This example follows an antibody Fv, a paired heavy and light variable domain, as edits are tried against one face of a bacterial protein.

Target, a STAS domain-containing protein from Oceanospirillales: MNTVEVTAPGKIALKGAVDVDTAAELEVAGMALIDSQVSPLWEVDLSAVTRADSAALALLLSWMRDAGNKQIGLTFTGFPDELMALAGVCGVDSLLPMA
Starting antibody, heavy chain then light chain: VH: QVQLVQSGAEVKKPGSSVKVSCKASGYTFTDYYMHWVRQAPGQGLEWIGYIDPKNGKTEYNQKFKDKATITADESTNTAYMELSSLRSEDTAVYYCARQAITDSYWGQGTLVTVSS VL: DIQMTQSPSTLSASVGDRVTITCSASSSISQLHWYQQKPGKAPKLLIYTISNLASGVPARFSGSGSGTEFTLTISSLQPDDFATYYCHQSHSDPRTFGQGTKVEVK

This is the structural model for those sequences.
Amino acid sequence: MNTVEVTAPGKIALKGAVDVDTAAELEVAGMALIDSQVSPLWEVDLSAVTRADSAALALLLSWMRDAGNKQIGLTFTGFPDELMALAGVCGVDSLLPMA
Amino acid sequence: QVQLVQSGAEVKKPGSSVKVSCKASGYTFTDYYMHWVRQAPGQGLEWIGYIDPKNGKTEYNQKFKDKATITADESTNTAYMELSSLRSEDTAVYYCARQAITDSYWGQGTLVTVSS
Amino acid sequence: DIQMTQSPSTLSASVGDRVTITCSASSSISQLHWYQQKPGKAPKLLIYTISNLASGVPARFSGSGSGTEFTLTISSLQPDDFATYYCHQSHSDPRTFGQGTKVEVK
């Protein structure tokens, strides 16, 4: 099972498998949640992500771009080791603010 | 190539209203919030609020909540700010701005002068 | 509301000087930006998110800080740098600016 949901004001959690099969719907859903509240700063909790590939990285970068266009800051917590390694290999780890 | 072009300077009497326009070009209007910021003569910058042009959602600094009304017209890529019940202390340059985290584009400013 | 207090209000400096401007926030923030404004012109973004140079901004500009205390540094002042500088927070609504620091010719 995979979901994105608001867990507290200004906080969303991404859960389950985030891969080529799931990322597109999760990206749209997550951005809709961010857009549904007036908050210039959001925490994205990734601690419940069970699988991630390059589509997950693309999802996070897309959220960063979309939120950033609106001067909404994102920070990430619970970053999975495999996704962190992939971000490093792709040279984008510095673009993903960690809390 | 991003441009924000604002309407011209206005001279208004106390108690009247004014509507400032900000026409955007060179980017996808609905992907960014449009902010409004004012600067009284010789003073600093004050954030008024923003609009999400995609859905019309607004947020205001409480100081301006009864003074300013921010709108947008997607069909013309134009944002507007109306100031009501003008007072002399509303005399300022008013800017529209596309403020993103990594970049910022501002209109040229619109001087609104309120005098009797 | 998060109050942003800059110091000094005015700073007289010469070309080649190291210039330091501070910004103090009334509570801890993580989204702090610096703007430059010249007379009759709109503000220009210099530094975003504390320490990142905006595109086209010379390397002599740098930002640092955390929590409530932030600094903009110009390592060697150039003629183009005489301007007013503002810190800006986008951590919490309402967004707020510092009162500004005017850097002027000594």

Residues marked H: or L: belong to the antibody's heavy or light chain, and unmarked residues belong to the target. Numbering runs sequentially along each chain shown. Every structure and every outcome here is computed, with no experiment behind it.

The site joins two stretches of the target. One runs from Asp35 to Leu41, the other from Gly68 to Gly73. It mixes charge (Asp35, Lys70), polar side chains (Asn69, Gln71), greasy ones (Val38, Leu41, Ile72) and two glycines. In the starting model, H:Tyr32 and H:Ala100 rest on Asn69, and H:Tyr33 covers Lys70 and Ile72. H:Ile101 pairs backbone to backbone with Gly68 and leans on Gln71. H:Lys57 hydrogen-bonds to the backbone of Asp35, while H:Asp52 sits near that same acid and H:Lys54 near Lys70, like charge facing like. H:Glu59 lies against Val38. From the light chain, L:Ser90 and L:Arg95 meet Gln71, L:His91 meets Leu41 and L:Asp93 meets Pro40. This design is the first running best.

The first mutant carries H:isoleucine 101 to threonine and L:serine 90 to histidine. My guess is that the pair weakens binding by a wide margin, so the running best stands. Thr101 keeps the backbone pairing with Gly68 but loses Ile101's packing on Gln71, probably because it is smaller. L:His90 adds a hydrogen bond to the backbone of Gln71, which evidently does not compensate.

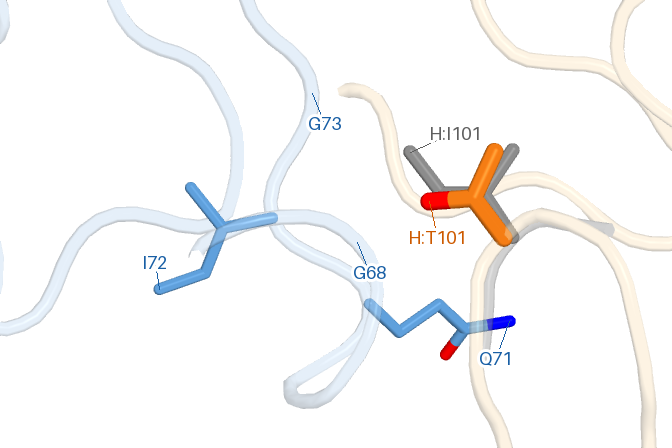
H:isoleucine 101 to threonine beside target Gly68, Gln71, Ile72 and Gly73, with the old side chain gray, the new one orange and the target blue. Only one of the repeated predictions is pictured each time, with dashes for its possible hydrogen bonds; the text follows the consensus of the predictions, so the two can differ.

The next mutant combines H:aspartate 31 to glycine, H:tyrosine 32 to phenylalanine, L:serine 92 to proline and L:aspartate 93 to phenylalanine. The variant's predicted grip on the target is far looser than before, and it is dropped. Tyr32 had packed on Asn69 and L:Asp93 on Pro40; the other two made only slight contact. The model cannot place the mutant reliably, so its new contacts are unreadable and no single edit can be blamed.

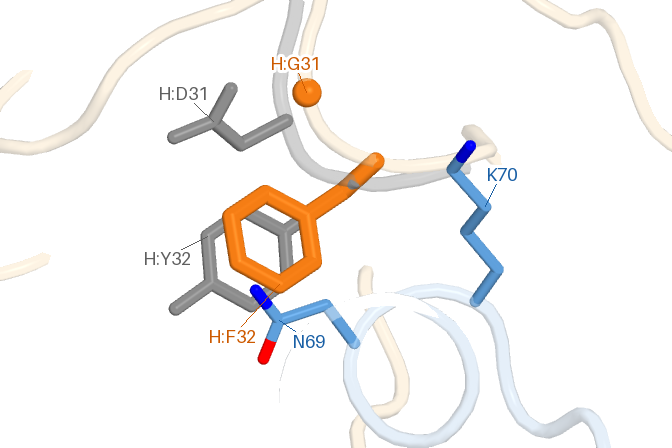
H:aspartate 31 to glycine and H:tyrosine 32 to phenylalanine near target Asn69 and Lys70, laid onto the earlier design's pose.

Another mutant has H:glutamate 59 to valine, H:glutamine 99 to tyrosine, L:serine 30 to aspartate and L:arginine 95 to proline. Following these edits, the modelled complex shows severely impaired binding, and the running best is kept. L:Arg95 had hydrogen-bonded to Gln71, which proline's side chain cannot do. That loss may contribute, but the pose is too uncertain to separate it from the rest.

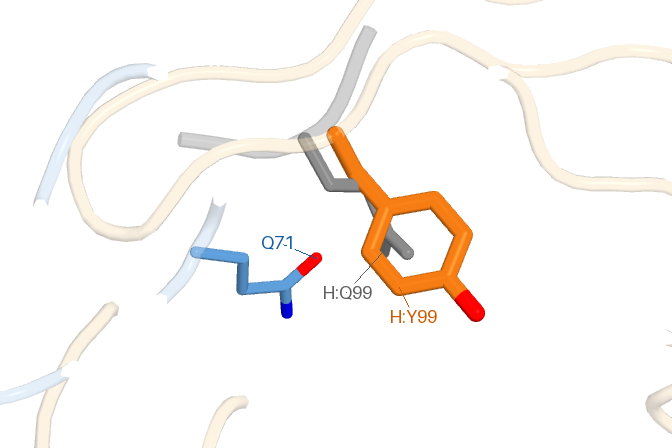
H:glutamine 99 to tyrosine beside target Gln71.

Now H:tyrosine 32 to isoleucine is paired with H:isoleucine 101 to leucine. My guess is that this weakens binding greatly; neither edit is carried forward. Ile32 still packs on Asn69 and Leu101 still pairs with Gly68, but position 101 again loses Gln71. Contacts also vanish at H:Lys57, L:Ser90 and L:His91. Leucine matches isoleucine in size and greasiness, so side-chain shape may matter here.

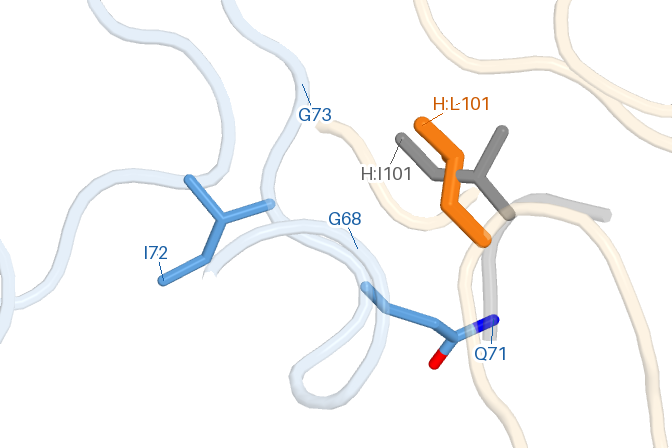
H:isoleucine 101 to leucine beside target Gly68, Gln71, Ile72 and Gly73.

Two enlargements come together: H:glutamate 59 to tryptophan and H:alanine 100 to leucine. The variant's computed grip is far looser than before, so the running best remains. Glu59 had packed on Val38 and the small Ala100 on Asn69. Crowding is a plausible cause, though the mutant's position is too unsure to confirm it.

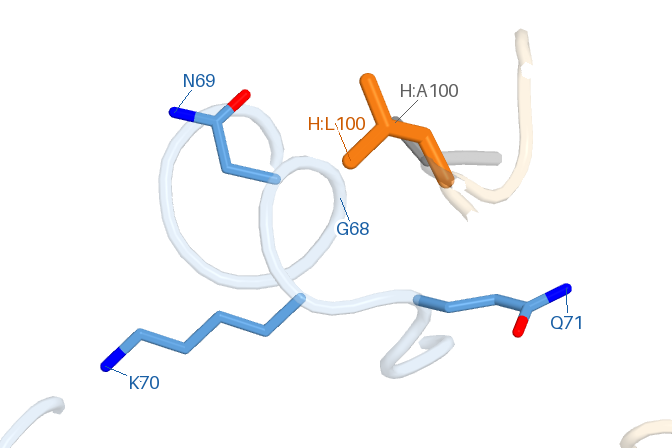
H:alanine 100 to leucine near target Gly68, Asn69, Lys70 and Gln71.

This mutant has H:glutamine 99 to isoleucine, H:isoleucine 101 to alanine, L:serine 30 to valine and L:arginine 95 to threonine. Following the change, the predicted complex shows badly impaired binding, and the edits are discarded. Alanine offers far less surface than isoleucine for Gln71, and threonine is shorter than the arginine that bonded there. Either could matter, but no trustworthy placement emerges.

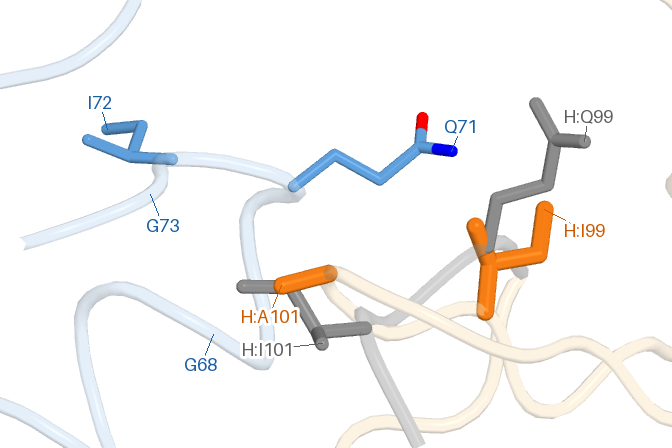
H:isoleucine 101 to alanine and H:glutamine 99 to isoleucine near target Gly68, Gln71, Ile72 and Gly73.

Next, H:isoleucine 101 to asparagine joins L:aspartate 93 to asparagine. My guess is that together they weaken binding by a large margin, leaving the running best in place. Asn101 holds the backbone link to Gly68 but not the packing on Gln71, and L:Asn93 loses its steady contact with Pro40. A polar side chain probably gives poorer packing at 101.

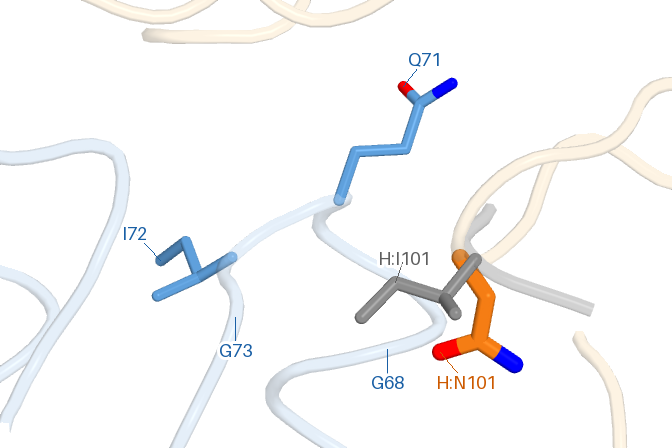
H:isoleucine 101 to asparagine beside target Gly68, Gln71, Ile72 and Gly73.

H:alanine 100 to methionine is tried with L:arginine 95 to histidine. The variant's modelled grip is much looser than before, and it goes no further. Methionine is far bulkier than the alanine resting on Asn69, while histidine is shorter than the arginine reaching Gln71. Without a dependable pose, their effects stay entangled.

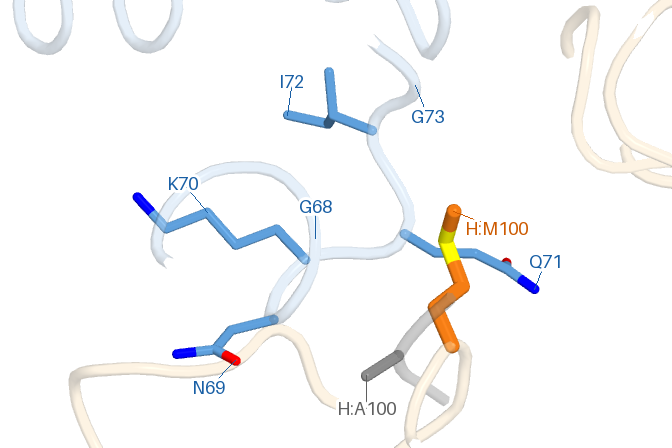
H:alanine 100 to methionine near target Gly68 through Gly73, laid onto the earlier design's pose.

A four-edit mutant has H:lysine 57 to phenylalanine, H:isoleucine 101 to glutamine, L:serine 90 to leucine and L:aspartate 93 to valine. Following these edits, the computed complex shows heavily impaired binding, so the running best is unchanged. Phe57 packs on Val38 but cannot replace lysine's hydrogen bond to the backbone of Asp35. Gln101 keeps Gly68 and loses Gln71, L:Leu90 still covers Gln71, and L:Val93 trades Pro40 for a faint touch on Val38.

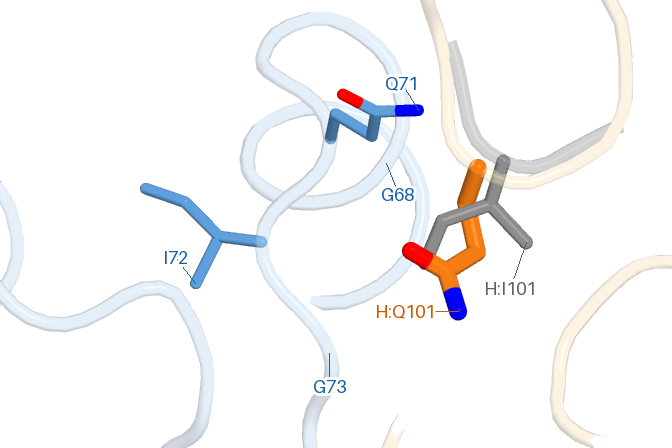
H:isoleucine 101 to glutamine beside target Gly68, Gln71, Ile72 and Gly73.

Here H:tyrosine 33 to alanine comes with L:serine 90 to arginine, L:serine 92 to valine and L:arginine 95 to histidine. My guess is that the set weakens binding severely; the running best stays. Alanine lacks the broad ring that Tyr33 laid over Lys70 and Ile72, a likely loss. The light-chain edits may share the blame, and the uncertain pose cannot apportion it.

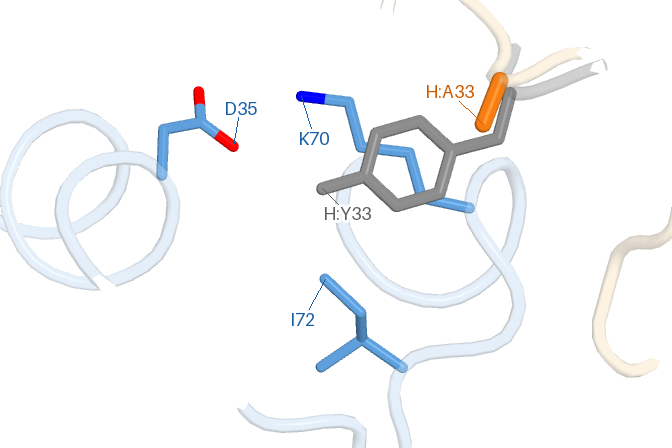
H:tyrosine 33 to alanine near target Asp35, Lys70 and Ile72, laid onto the earlier design's pose.

The heavy chain alone changes in this mutant: H:aspartate 31 to glycine, H:tyrosine 32 to aspartate, H:tyrosine 33 to glutamine and H:aspartate 52 to tyrosine. The variant's predicted grip is far looser than before, and none of it is kept. Two aromatic rings that covered Asn69, Lys70 and Ile72 are gone. That may outweigh any relief from moving Asp52's charge away from Asp35, but the model gives no reliable contacts.

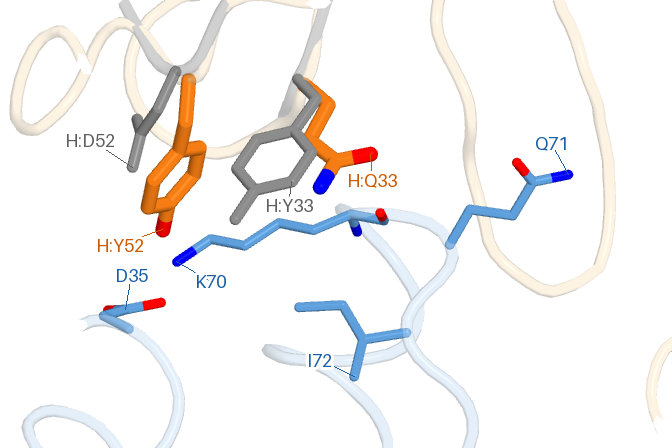
H:tyrosine 33 to glutamine and H:aspartate 52 to tyrosine near target Asp35, Lys70, Gln71 and Ile72, laid onto the earlier design's pose.

H:isoleucine 101 to phenylalanine is combined with L:aspartate 93 to serine. Following both edits, the modelled complex shows improved binding and becomes the running best. Phe101 keeps Gly68 and Gln71 and spreads onto Ile72 and Gly73, as a broad aromatic ring plausibly can. L:Ser93 touches Pro40 only lightly. H:Asp52 now also forms a salt bridge with Lys70, and H:Lys57 bonds to the backbone of Gln37. The pair shares the credit.

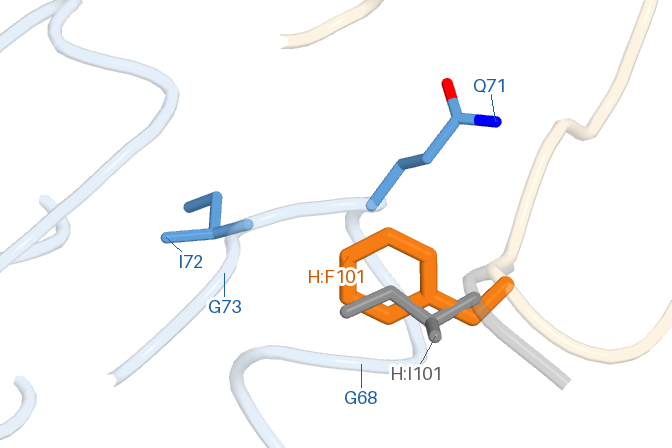
H:isoleucine 101 to phenylalanine beside target Gly68, Gln71, Ile72 and Gly73.

On that design, H:tyrosine 50 to leucine is added with H:aspartate 52 to phenylalanine. My guess is that the pair strengthens binding, and both edits are carried forward. Leu50 packs on Val38, which Tyr50 had only grazed. Phe52 gives up the salt bridge with Lys70 but lies across both Lys70 and Asp35, and it removes an acid from beside an acid. H:Asn55 gains a hydrogen bond to the backbone of Asp35 as H:Lys57 loses its own.

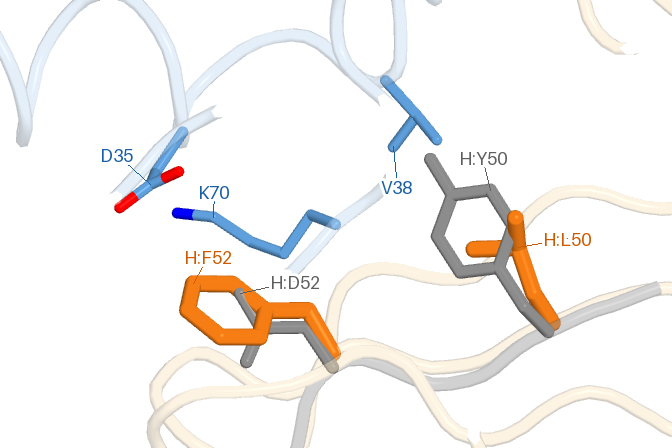
H:aspartate 52 to phenylalanine and H:tyrosine 50 to leucine near target Asp35, Val38 and Lys70.

Four heavy-chain edits follow: H:tyrosine 32 to leucine, H:threonine 58 to isoleucine, H:glutamine 99 to tyrosine and H:alanine 100 to asparagine. The variant's computed grip is far looser than before, so the running best holds. Leu32 and Asn100 still pack on Asn69, and Tyr99 gains Gln71. However, H:Phe101 loses Ile72 and Gly73, perhaps displaced by its larger neighbours.

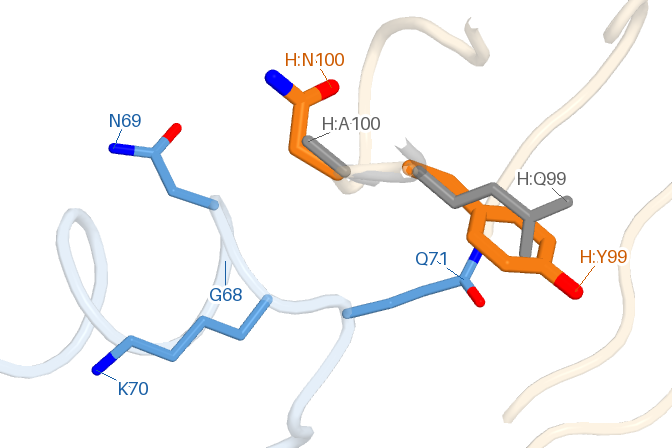
H:alanine 100 to asparagine and H:glutamine 99 to tyrosine near target Gly68, Asn69, Lys70 and Gln71.

This mutant returns H:leucine 50 to tyrosine and adds H:glutamine 99 to methionine, L:serine 92 to threonine and L:proline 94 to glutamine. Following the four edits, the predicted complex shows improved binding and is the new running best. The edited positions explain little: Tyr50 only brushes Val38, and the other three contact the target as weakly as before. Elsewhere, H:Lys57 bonds to the backbones of Asp35 and Gln37 and L:Ser90 packs on Gln71, while L:Arg95 loses its bond to Gln71.

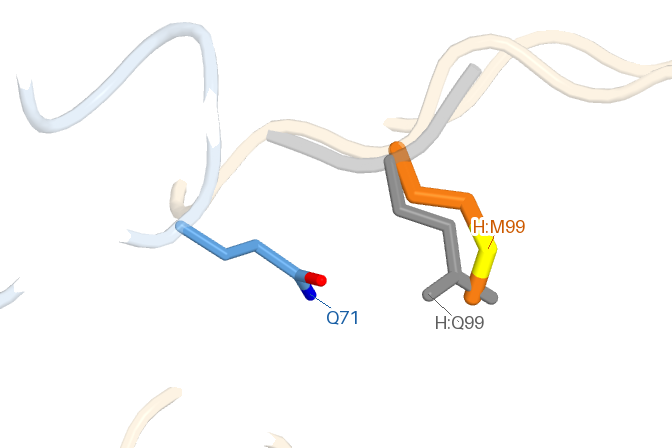
H:glutamine 99 to methionine beside target Gln71.

H:methionine 99 to alanine is tested with L:glutamine 31 to leucine. My guess is that they weaken binding, plainly though not drastically, and the running best stays. L:Leu31 still packs on Leu41, but its greasy side chain cannot make the hydrogen bonds that Gln31 gave the backbones of Gln71 and Gly73. That is the likelier cause, since Ala99 touches the same residues as Met99, just as lightly.

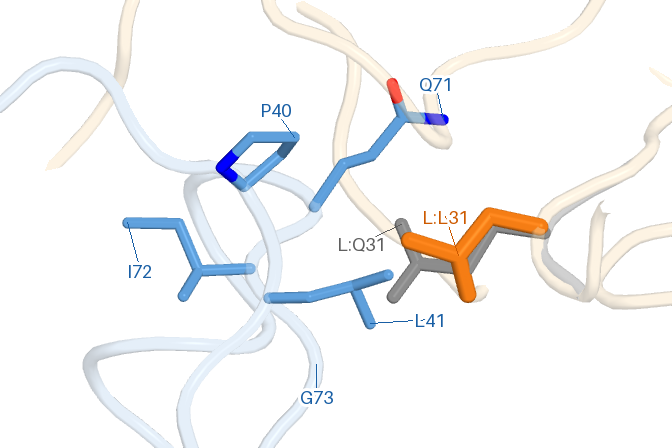
L:glutamine 31 to leucine near target Pro40, Leu41, Gln71, Ile72 and Gly73.

H:tyrosine 32 to leucine now accompanies H:phenylalanine 101 to aspartate. The variant's modelled grip is far looser than before, and both edits are dropped. Phe101 had covered Gln71, Ile72 and Gly73; a small, charged aspartate is poorly suited to that greasy contact. The pose is unreliable, and the loss of Tyr32 may add to the damage.

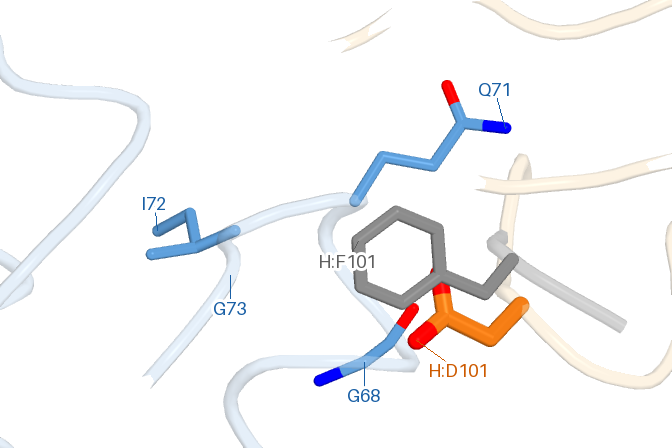
H:phenylalanine 101 to aspartate beside target Gly68, Gln71, Ile72 and Gly73.

H:alanine 100 to glycine is paired with L:serine 93 to tyrosine. Following them, the computed complex shows strongly impaired binding, and the running best is retained. L:Tyr93 gains Ser39 and Pro40 beside Val38, yet Gly100, lacking a side chain, barely meets Asn69. H:Lys57 also loses both backbone hydrogen bonds, and L:Gln31 loses its bond to Gln71. The added contact evidently does not make up for these losses.

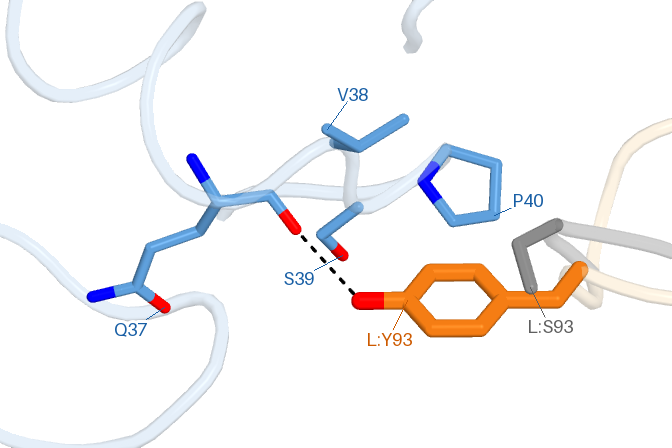
L:serine 93 to tyrosine near target Gln37, Val38, Ser39 and Pro40.

The best design overall is therefore the one holding H:Phe52, H:Met99, H:Phe101, L:Ser93, L:Thr92 and L:Gln94, with H:Tyr50 as at the start. It is predicted to bind far better than the starting antibody.

Best design, heavy chain then light chain: VH: QVQLVQSGAEVKKPGSSVKVSCKASGYTFTDYYMHWVRQAPGQGLEWIGYIFPKNGKTEYNQKFKDKATITADESTNTAYMELSSLRSEDTAVYYCARMAFTDSYWGQGTLVTVSS VL: DIQMTQSPSTLSASVGDRVTITCSASSSISQLHWYQQKPGKAPKLLIYTISNLASGVPARFSGSGSGTEFTLTISSLQPDDFATYYCHQSHTSQRTFGQGTKVEVK

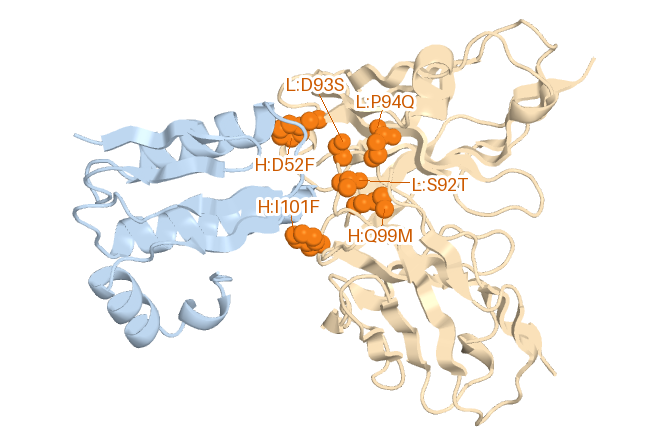
The whole complex, target pale blue and antibody pale orange, with side chains that differ from the start as orange spheres.

What the predictions favor begins at H:101: a broad aromatic side chain over Gln71, Ile72 and Gly73, with the backbone paired to Gly68. Threonine, leucine, alanine, asparagine, glutamine and aspartate all fare far worse there, though always alongside other edits. At H:52, phenylalanine across Asp35 and Lys70 appears in a successful pair, while tyrosine appears only in a failed group. H:100 seems to want alanine, since glycine, leucine, methionine and asparagine all sit in failed mutants. H:Tyr32 and H:Tyr33 are best left as aromatic tyrosines, and H:Lys57 and L:Gln31 as polar side chains that can bond to the target's backbone. At L:93, small serine accompanies success, and larger replacements accompany failure. H:50 and H:99 remain unsettled. The things to avoid are an acid beside Asp35, polar or undersized side chains at H:101, and bulk at H:100. Because nearly every edit came in company, these are leanings to test rather than rules.